# A nanobody against ribosomal protein uS7

The surface covered by this nanobody consists of a short loop and the helices around it, with hydrophobic side chains lying among acidic and basic ones. It belongs to a small ribosomal subunit protein uS7 domain-containing protein from Cryptophyceae, and the sequence used may be just one domain. All structures and changes in binding described here are computed, and none has been confirmed by measurement.

Target sequence: MSVNIKKKLLISAYLKLFLKQGKQGKTEKLLKLSFSNLKKIKQMNPLLLFLDFIKKARPFCEVKSLRIRGSIQKIPVIIKQNRQKSLVLRWLLTNTVSRNEKTIVESLSKELIETVALQSRTIKVCDEMHKSAELNKIFIQFKN

Starting nanobody: EVQLVESGGGLVQAGGSLRLSCVASGITIDDGRLAWYRQPPGNERDWVATIYYTRIAYADSVKGRFTVSRDNAKNTLYLQMNSLEPEDTATYYCWDYKNDIWGQGTLVTVSS

Backbone model:
């Protein structure tokens, strides 16, 4: 299977999951309009941009709070792939909605563009999650 | 107060190279989110590259030709531009995400 075919299948899988995160057809309409905006007005390839967004913003580590003998400990854990996909797409949706552009279509387009440029709130949330996990990994290393 | 000062622009033949500098004051570039943008004549500013913590990202149009680096001792961000094309002609700006501060820009002209 060629690299281009594998990228196509990966993009399709993420798009289907993104549509499931939203409600009914509103997310589908938003996605179609935003991709049209990216292609026609900003002259960008929306599918490659979406793949690059996933590559940059998908989280790998998080911190879980576990109760161990009456105390709560913060333990870094590796995130399973299905949860990685869910988190990044949820962040895309919530951070798009919280933006202040004139239309939500423009907000989604900008969140994608800014994430690829490492300038979005989505990338900040992802990097802060990784930073928190790294700090707690150090504390675990001092345990005997 | 944060200040960014770009330098190193000039006239260069297509295929040539230039290195731009962005000297920062009021911030430390090793933990900052900084970007290079460019504004071609008569057009809006386009993103070129970002450096954030350990990560660097490039616009597709400059990947493989441009390289971002920094010198923490001089608090300076660099943009090494190789294999320049006439389409790279623009005023290049350094931008600080945290404070939303732009430099004054440095003009790069690439002739055929």
């Amino acid at each position: 299977m060629s690299v281009n075919i594998k990228k196509k299948l990966l993009i399709s899988a993420y798009l289907k999951l993104f549509l499931k995160q939203g409600k009914q057809g509103k997310t589908e309409k938003l996605l179609k309009l935003s991709f049209s905006n990216l292609k026609k007005i900003k002259q960008m390839n929306p599918l490659l941009l979406f793949l690059d967004f996933i590559k940059k913003a998908r989280p790998f580590c998080e911190v879980k709070s576990l109760r161990i003998r009456g105390s709560i400990q913060k333990i870094p854990v590796i995130i399973k792939q299905n949860r990685q996909k869910s988190l990044v797409l949820r962040w895309l949706l919530t951070n798009t909605v919280s933006r202040n552009e004139k239309t939500i279509v423009e907000s989604l387009s900008k969140e994608l563009i800014e994430t690829v440029a490492l300038q979005s709130r989505t990338i900040k949330v992802c990097d802060e999650m990784h930073k928190s996990a790294e700090l707690n990994k150090i504390f675990i290393q001092f345990k005997n | 107060e944060v200040q960014l000062v770009e330098s190193g622009g000039g006239l260069v033949q297509a295929g040539g190279s230039l290195r731009l500098s962005c000297v920062a004051s009021g911030i430390t570039i090793d933990d900052g989110r900084l970007a290079w943008y460019r504004q071609p004549p008569g057009n809006e500013r386009d993103w070129v590259a970002t450096i954030y913590y350990t990560r660097i990202a490039y616009a597709d149009s400059v990947k493989g030709r441009f390289t971002v680096s920094r010198d923490n001792a001089k608090n300076t961000l660099y943009l090494q531009m190789n294999s320049l094309e006439p389409e790279d002609t623009a005023t290049y700006y350094c931008w600080d995400y945290k404070n939303d501060i732009w430099g004054q820009g440095t003009l790069v002209t690439v002739s055929s």

Residues are numbered sequentially along each chain, without an antibody numbering scheme. Each design is made from the best one so far, called the parent, and compared with it.

At the start, the binder's Arg33, Tyr37, Trp47, Thr50, Ala57 and Trp95 gather around the target's Ala117, Leu118 and Gln119. The binder's Tyr52 and Arg55 reach Asp127 on the adjoining target helix.

## CDR2 and the charged helix

Tyr52 to Arg with Tyr97 to Asp gives what is predicted to be a poorer binder than the parent. In the parent, Tyr52 of CDR2 rests against the target's Asp127, and Tyr97 of CDR3 grazes its Gln119. An arginine might seem a natural partner for Asp127, but the variant cannot be placed reliably on the target, so no such pairing can be established. Both mutations exchange a ring for a charge, and either could be responsible.

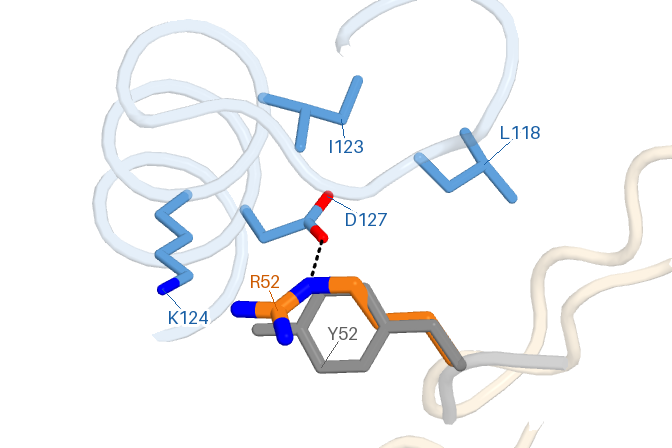
Tyr52 to Arg near the target's Leu118, Ile123, Lys124 and Asp127, with the old side chain in gray, the new one in orange and target residues in blue. Each close-up shows one of several predicted models, with close polar atoms joined by dashes; the description keeps to bonds found in a majority of the models.

Thr54 to Lys is predicted to strengthen binding. The threonine in CDR2 has no lasting contact with the target, whereas the longer, positively charged lysine forms a salt bridge with the target's Glu134. The binder's neighboring Tyr53 also engages, leaning on Lys131 and hydrogen bonding to Glu134. The charge pair plausibly helps hold this end of the loop against the helix. This design becomes the parent.

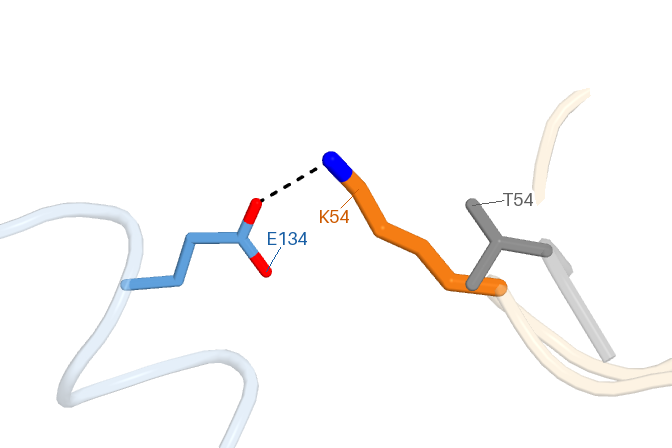
Thr54 to Lys beside the target's Glu134.

Gly32 to Ala with Tyr53 to Trp is likely a large improvement, according to the computation. Tryptophan gives up the tyrosine's hydrogen bond to the target's Glu134 but spreads across His130, Lys131 and Glu134. A broad ring suits such a surface, because even charged side chains have nonpolar stems. Position 32 in CDR1 makes no persistent contact before or after, although alanine could stiffen the loop.

Elsewhere, the binder's Arg33 leaves the target's Gln119 and forms a salt bridge with Asp127. Binder Tyr52 trades contact with Ile123 for a hydrogen bond to Glu128, and binder Tyr97 settles against Gln119. The credit cannot be divided between the mutations, and both are carried forward.

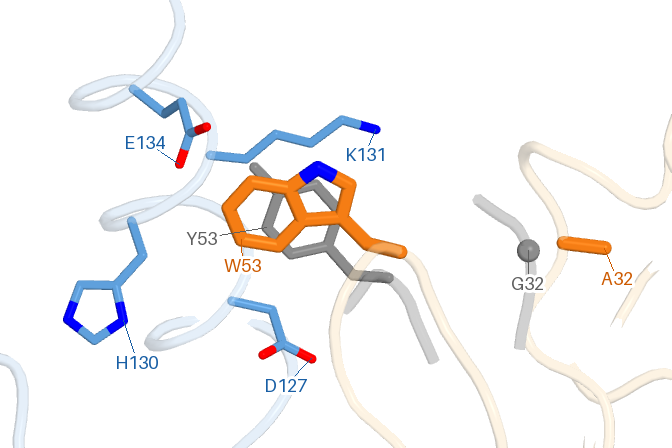
Tyr53 to Trp and Gly32 to Ala, with the target's Asp127, His130, Lys131 and Glu134.

## CDR3 and the target loop

Tyr97 to Trp with Asp100 to Lys yields a binder expected to be better than the parent. Tyrosine lies against the target's Gln119 alone. Tryptophan extends over Gln119, Ser120, Arg121 and Lys124, and hydrogen bonds to the Gln119 backbone. The binder's Trp95 switches from packing against Gln119 to hydrogen bonding with it, while its Tyr37 loses a hydrogen bond to that residue.

Position 100, also in CDR3, has no regular target partner in either form. The larger ring is thus the more obvious explanation, but the charge reversal may contribute. Both mutations enter the new parent.

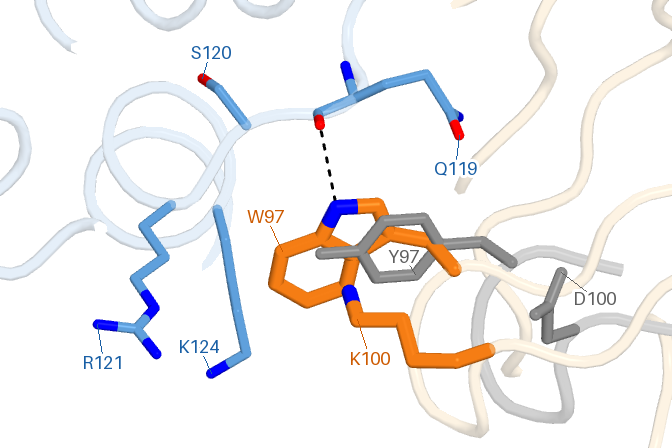
Tyr97 to Trp and Asp100 to Lys, with the target's Gln119, Ser120, Arg121 and Lys124.

## The middle of the interface and its flanks

Arg55 to Tyr with Ile56 to His is predicted to weaken binding greatly. The parent's Arg55, in CDR2, uses its whole length: it lies along the target's Leu118 and Ile123, forms a salt bridge with Asp127 and hydrogen bonds to the backbone of target Lys56. The binder's Ile56 only brushes Leu118. The variant has no dependable modelled position. Loss of the arginine is the natural suspect, though this pair cannot establish it.

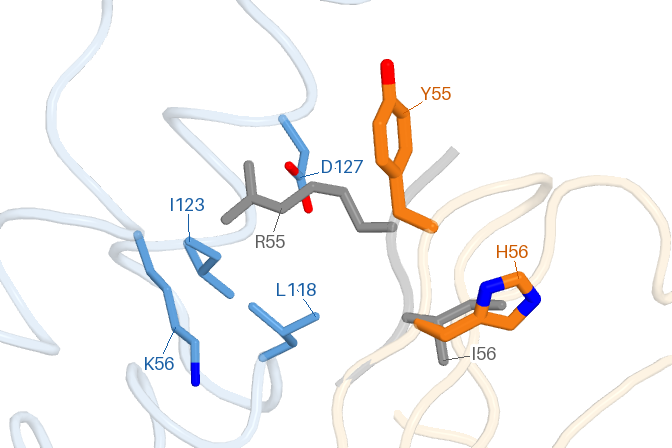
Arg55 to Tyr and Ile56 to His, overlaid on the parent's pose, with the target's Lys56, Leu118, Ile123 and Asp127.

Leu34 to Phe is likely a setback for predicted binding. This CDR1 leucine scarcely reaches the target's Gln119, and phenylalanine finds no stable contact. The changes appear in other binder residues. Arg33 abandons its salt bridge with the target's Asp127 for Gln119 and the Ser120 backbone, Tyr52 loses the hydrogen bond it makes to Lys131 in the parent, and Arg55 leaves Ile123. The bulkier ring may act indirectly, by displacing its neighbors.

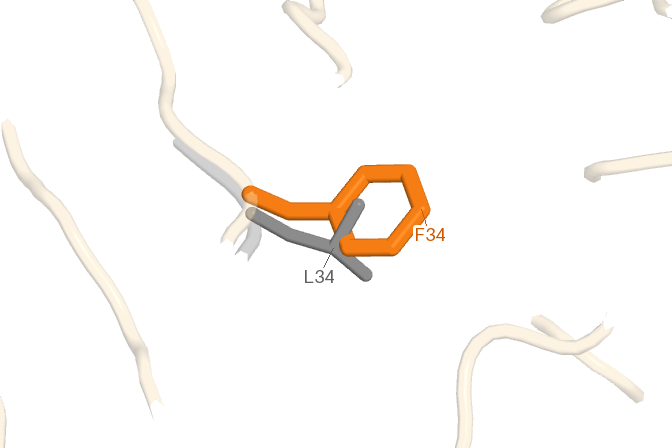
Leu34 to Phe, with no target residue near enough to be drawn.

Trp53 to Tyr with Trp97 to Tyr gives a binder predicted to be poorer than the parent. Tyr53 does not maintain the tryptophan's contacts with the target's His130, Lys131 and Glu134, and Tyr97 retains only packing against Gln119. The binder's Tyr52 also loses its hydrogen bond to Lys131. The smaller rings cover less of the target, which probably explains the decline, though their shares are unknown.

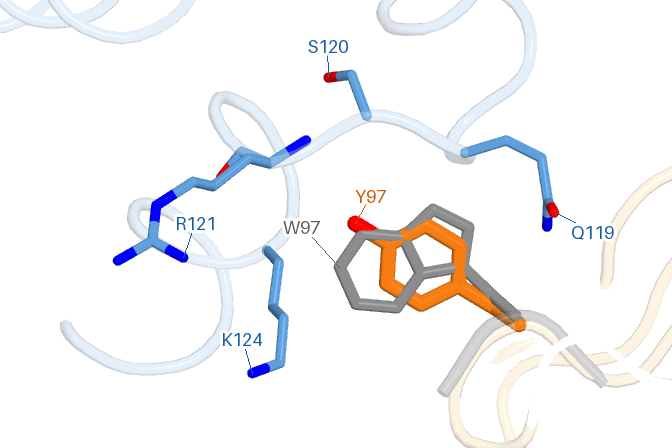
Trp97 to Tyr beside the target's Gln119, Ser120, Arg121 and Lys124.

Asp31 to Asn with Trp95 to Phe is predicted to weaken binding sharply. In the parent, Asp31 of CDR1 lightly touches the target's Lys131, and Trp95 of CDR3 hydrogen bonds to Gln119. Asparagine removes a negative charge near the lysine, while phenylalanine lacks tryptophan's ring NH donor. Either loss could matter, and the variant's placement is too uncertain to distinguish them.

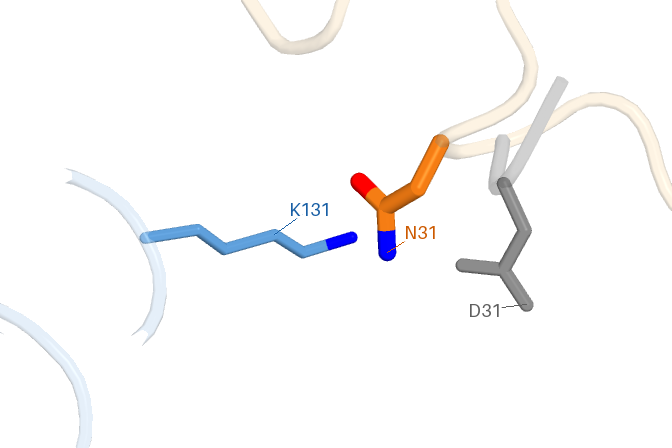
Asp31 to Asn, overlaid on the parent's pose, near the target's Lys131.

Asp31 to Gly with Lys54 to Arg is likely a major setback, by the prediction. Glycine removes the acid near the target's Lys131 and may loosen CDR1. Arginine preserves the charge that pairs with Glu134, but no trustworthy complex emerges to show whether the pair forms. Both designs lacking Asp31 fare badly, suggesting that it matters more than its light contact implies, although each carries a second mutation.

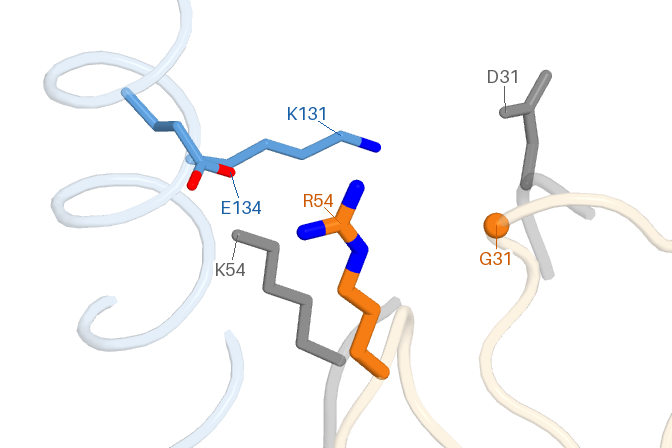
Lys54 to Arg and Asp31 to Gly, overlaid on the parent's pose, with the target's Lys131 and Glu134.

## Around Asp127 and Leu118

Tyr52 to Val with Arg55 to Glu produces a binder expected to be much poorer than the parent. Valine has neither the ring that rests on the target's Asp127 nor a group to hydrogen bond with Lys131. Glutamate would put a negative charge where Arg55 pairs with Asp127. Repulsion is a reasonable inference, but the variant adopts no well-defined binding mode.

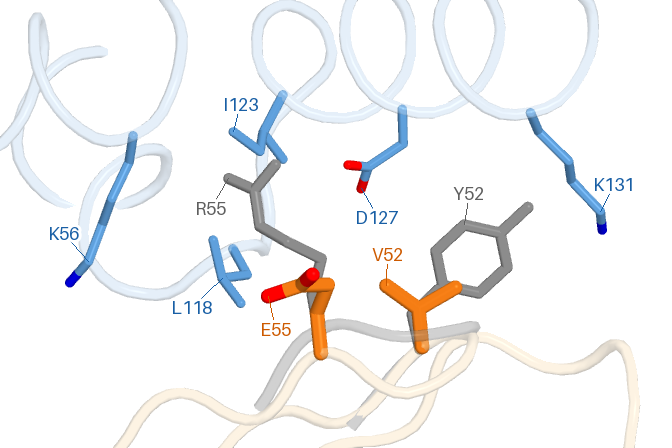
Arg55 to Glu and Tyr52 to Val, overlaid on the parent's pose, with the target's Lys56, Leu118, Ile123, Asp127 and Lys131.

Leu34 to Tyr is predicted to weaken binding substantially. Like phenylalanine, tyrosine replaces a marginal contact with the target's Gln119 by none that persists. Again the binder's Arg33 loses Asp127 and its Tyr52 loses the hydrogen bond to Lys131. Binder Trp97 also slips off Ser120, though Trp53 gains contact with Asp127. Both aromatic replacements therefore disturb the same polar interactions, suggesting that position 34 supports them and accommodates a ring poorly.

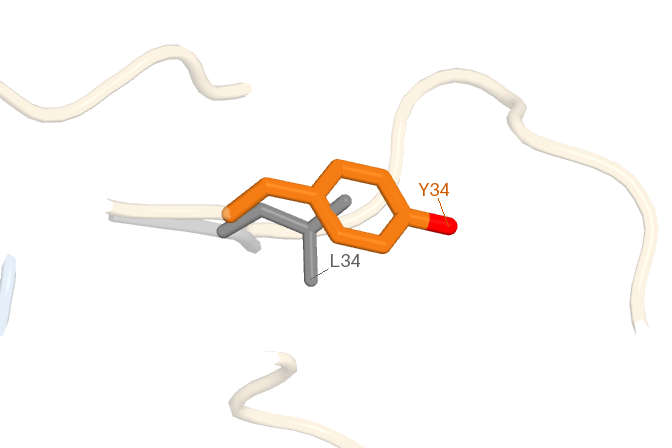
Leu34 to Tyr, with no target residue within drawing range.

Thr50 to Leu with Arg55 to Lys is likely a severe setback in computed binding. The parent's Thr50, in CDR2, sits against the target's Leu118 and hydrogen bonds to Gln119 and the Ala117 backbone. Leucine is larger and has no hydroxyl. Lysine keeps the charge at 55 but lacks arginine's flat, multi-donor tip, which may be needed to reach both Asp127 and the target's Lys56 backbone. The modelled arrangement is unreliable, leaving both explanations open.

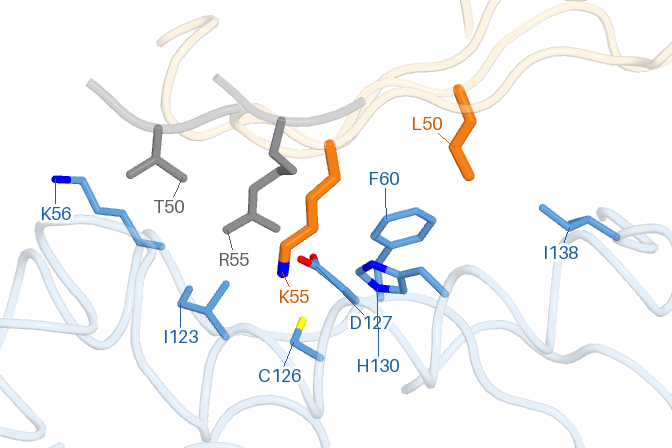
Arg55 to Lys and Thr50 to Leu, with the target's Lys56, Phe60, Ile123, Cys126, Asp127, His130 and Ile138.

## The two ends of the site

Lys54 to Arg with Trp97 to Tyr makes a binder predicted to be poorer than the parent. Arg54 keeps the salt bridge with the target's Glu134. Tyr97 again loses Ser120, Arg121, Lys124 and the backbone hydrogen bond to Gln119, while the binder's Thr50 exchanges its hydrogen bond to Gln119 for simple packing. The contacts point to position 97, without isolating it. Because Arg54 can pair with Glu134 here, suspicion also grows that Asp31 to Gly drove the earlier, larger decline.

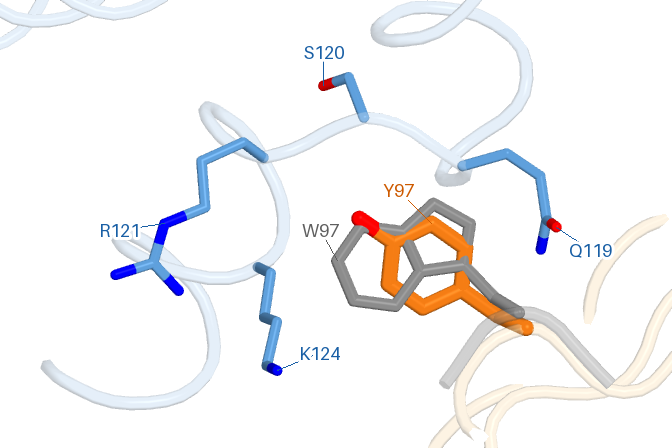
Trp97 to Tyr, with the target's Gln119, Ser120, Arg121 and Lys124.

## The binder residues facing Leu118

Arg55 to Tyr, on its own, is predicted to weaken binding greatly. Tyrosine could in principle lie against the target's Leu118 and Ile123, but it cannot form a salt bridge with Asp127, and the variant finds no convincing placement. This design isolates position 55: the mutation is enough to cause a large predicted loss without any change at binder Ile56.

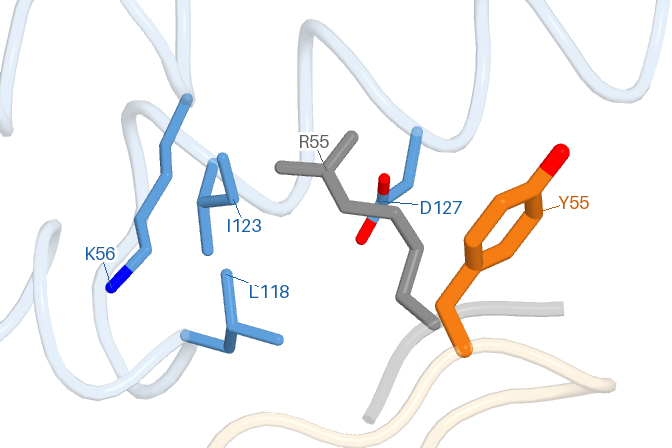
Arg55 to Tyr, overlaid on the parent's pose, with the target's Lys56, Leu118, Ile123 and Asp127.

Thr50 to Lys with Ile56 to Trp is likely a large setback, as modelled. A long, charged side chain replaces the compact threonine fitted against the target's Ala117, Leu118 and Gln119, and a bulky ring replaces an isoleucine at the fringe of Leu118. Crowding is plausible, as with leucine at 50, but the complex is too poorly defined to confirm it.

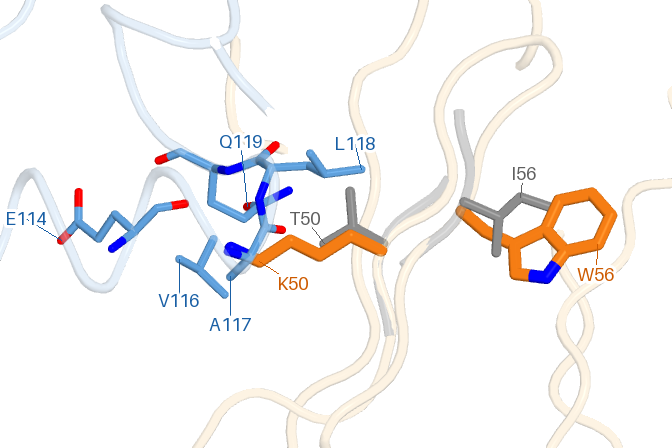
Thr50 to Lys and Ile56 to Trp, overlaid on the parent's pose, with the target's Glu114, Val116, Ala117, Leu118 and Gln119.

Arg33 to Leu with Ala57 to Val gives a binder expected to be far poorer than the parent. Arg33 of CDR1 links the target's Leu118 backbone to Asp127 through polar interactions that leucine cannot make, and the small Ala57 of CDR2 fits against Leu118. The variant docks differently, with Leu33 on the target's Phe60 and Val57 just reaching Asp127 and Lys131. Losing the polar link or enlarging position 57 could each disfavor the original arrangement.

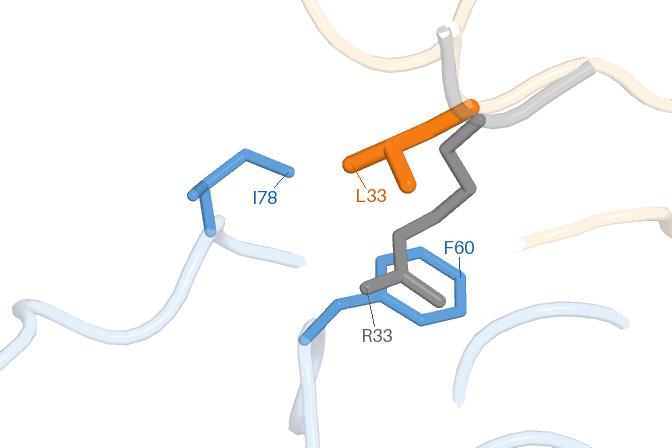
Arg33 to Leu, with the parent overlaid on the variant's pose, near the target's Phe60 and Ile78.

## What the target asks of a binder

The best design carries Gly32 to Ala, Tyr53 to Trp, Thr54 to Lys, Tyr97 to Trp and Asp100 to Lys. It is predicted to bind far better than the starting nanobody, and its interface is modelled with confidence.

Final nanobody: EVQLVESGGGLVQAGGSLRLSCVASGITIDDARLAWYRQPPGNERDWVATIYWKRIAYADSVKGRFTVSRDNAKNTLYLQMNSLEPEDTATYYCWDWKNKIWGQGTLVTVSS

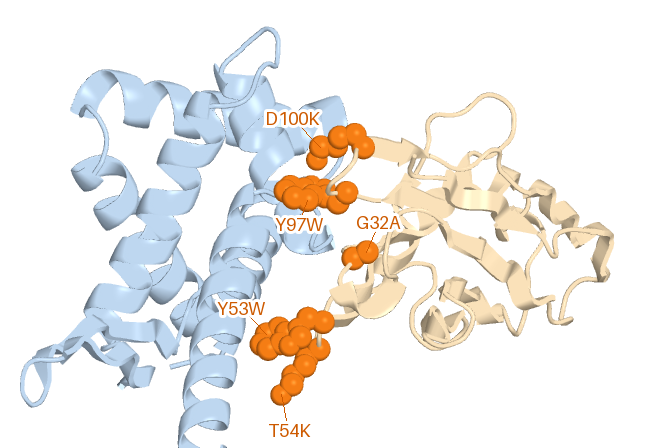
The final complex, with the target in pale blue, the binder in pale orange and side chains that differ from the start as orange spheres.

The predictions favor positive binder side chains facing the target's acids: Arg55 and Arg33 at Asp127, and Lys54 at Glu134. Single mutations support Arg55 and Lys54, while the case for Arg33 is less direct. They also favor broad rings at the ends of the site, with Trp53 over the target's His130, Lys131 and Glu134, and Trp97 over Gln119 to Arg121 and Lys124. Between them, the binder's Tyr52 offers a ring to Asp127 and a hydrogen bond to Lys131.

At the target's Ala117 to Gln119, the favored design combines a close fit with hydrogen bonding, using compact Thr50 and Ala57 alongside Trp47 and Trp95. The predictions argue most directly against an aromatic residue at binder position 34 and against replacing Arg55 with tyrosine. On the weaker evidence of paired mutations, they also discourage other replacements of Arg55 or Arg33, larger side chains at 50, 56 or 57, smaller rings at 53, 95 or 97, and the loss of Tyr52 or Asp31.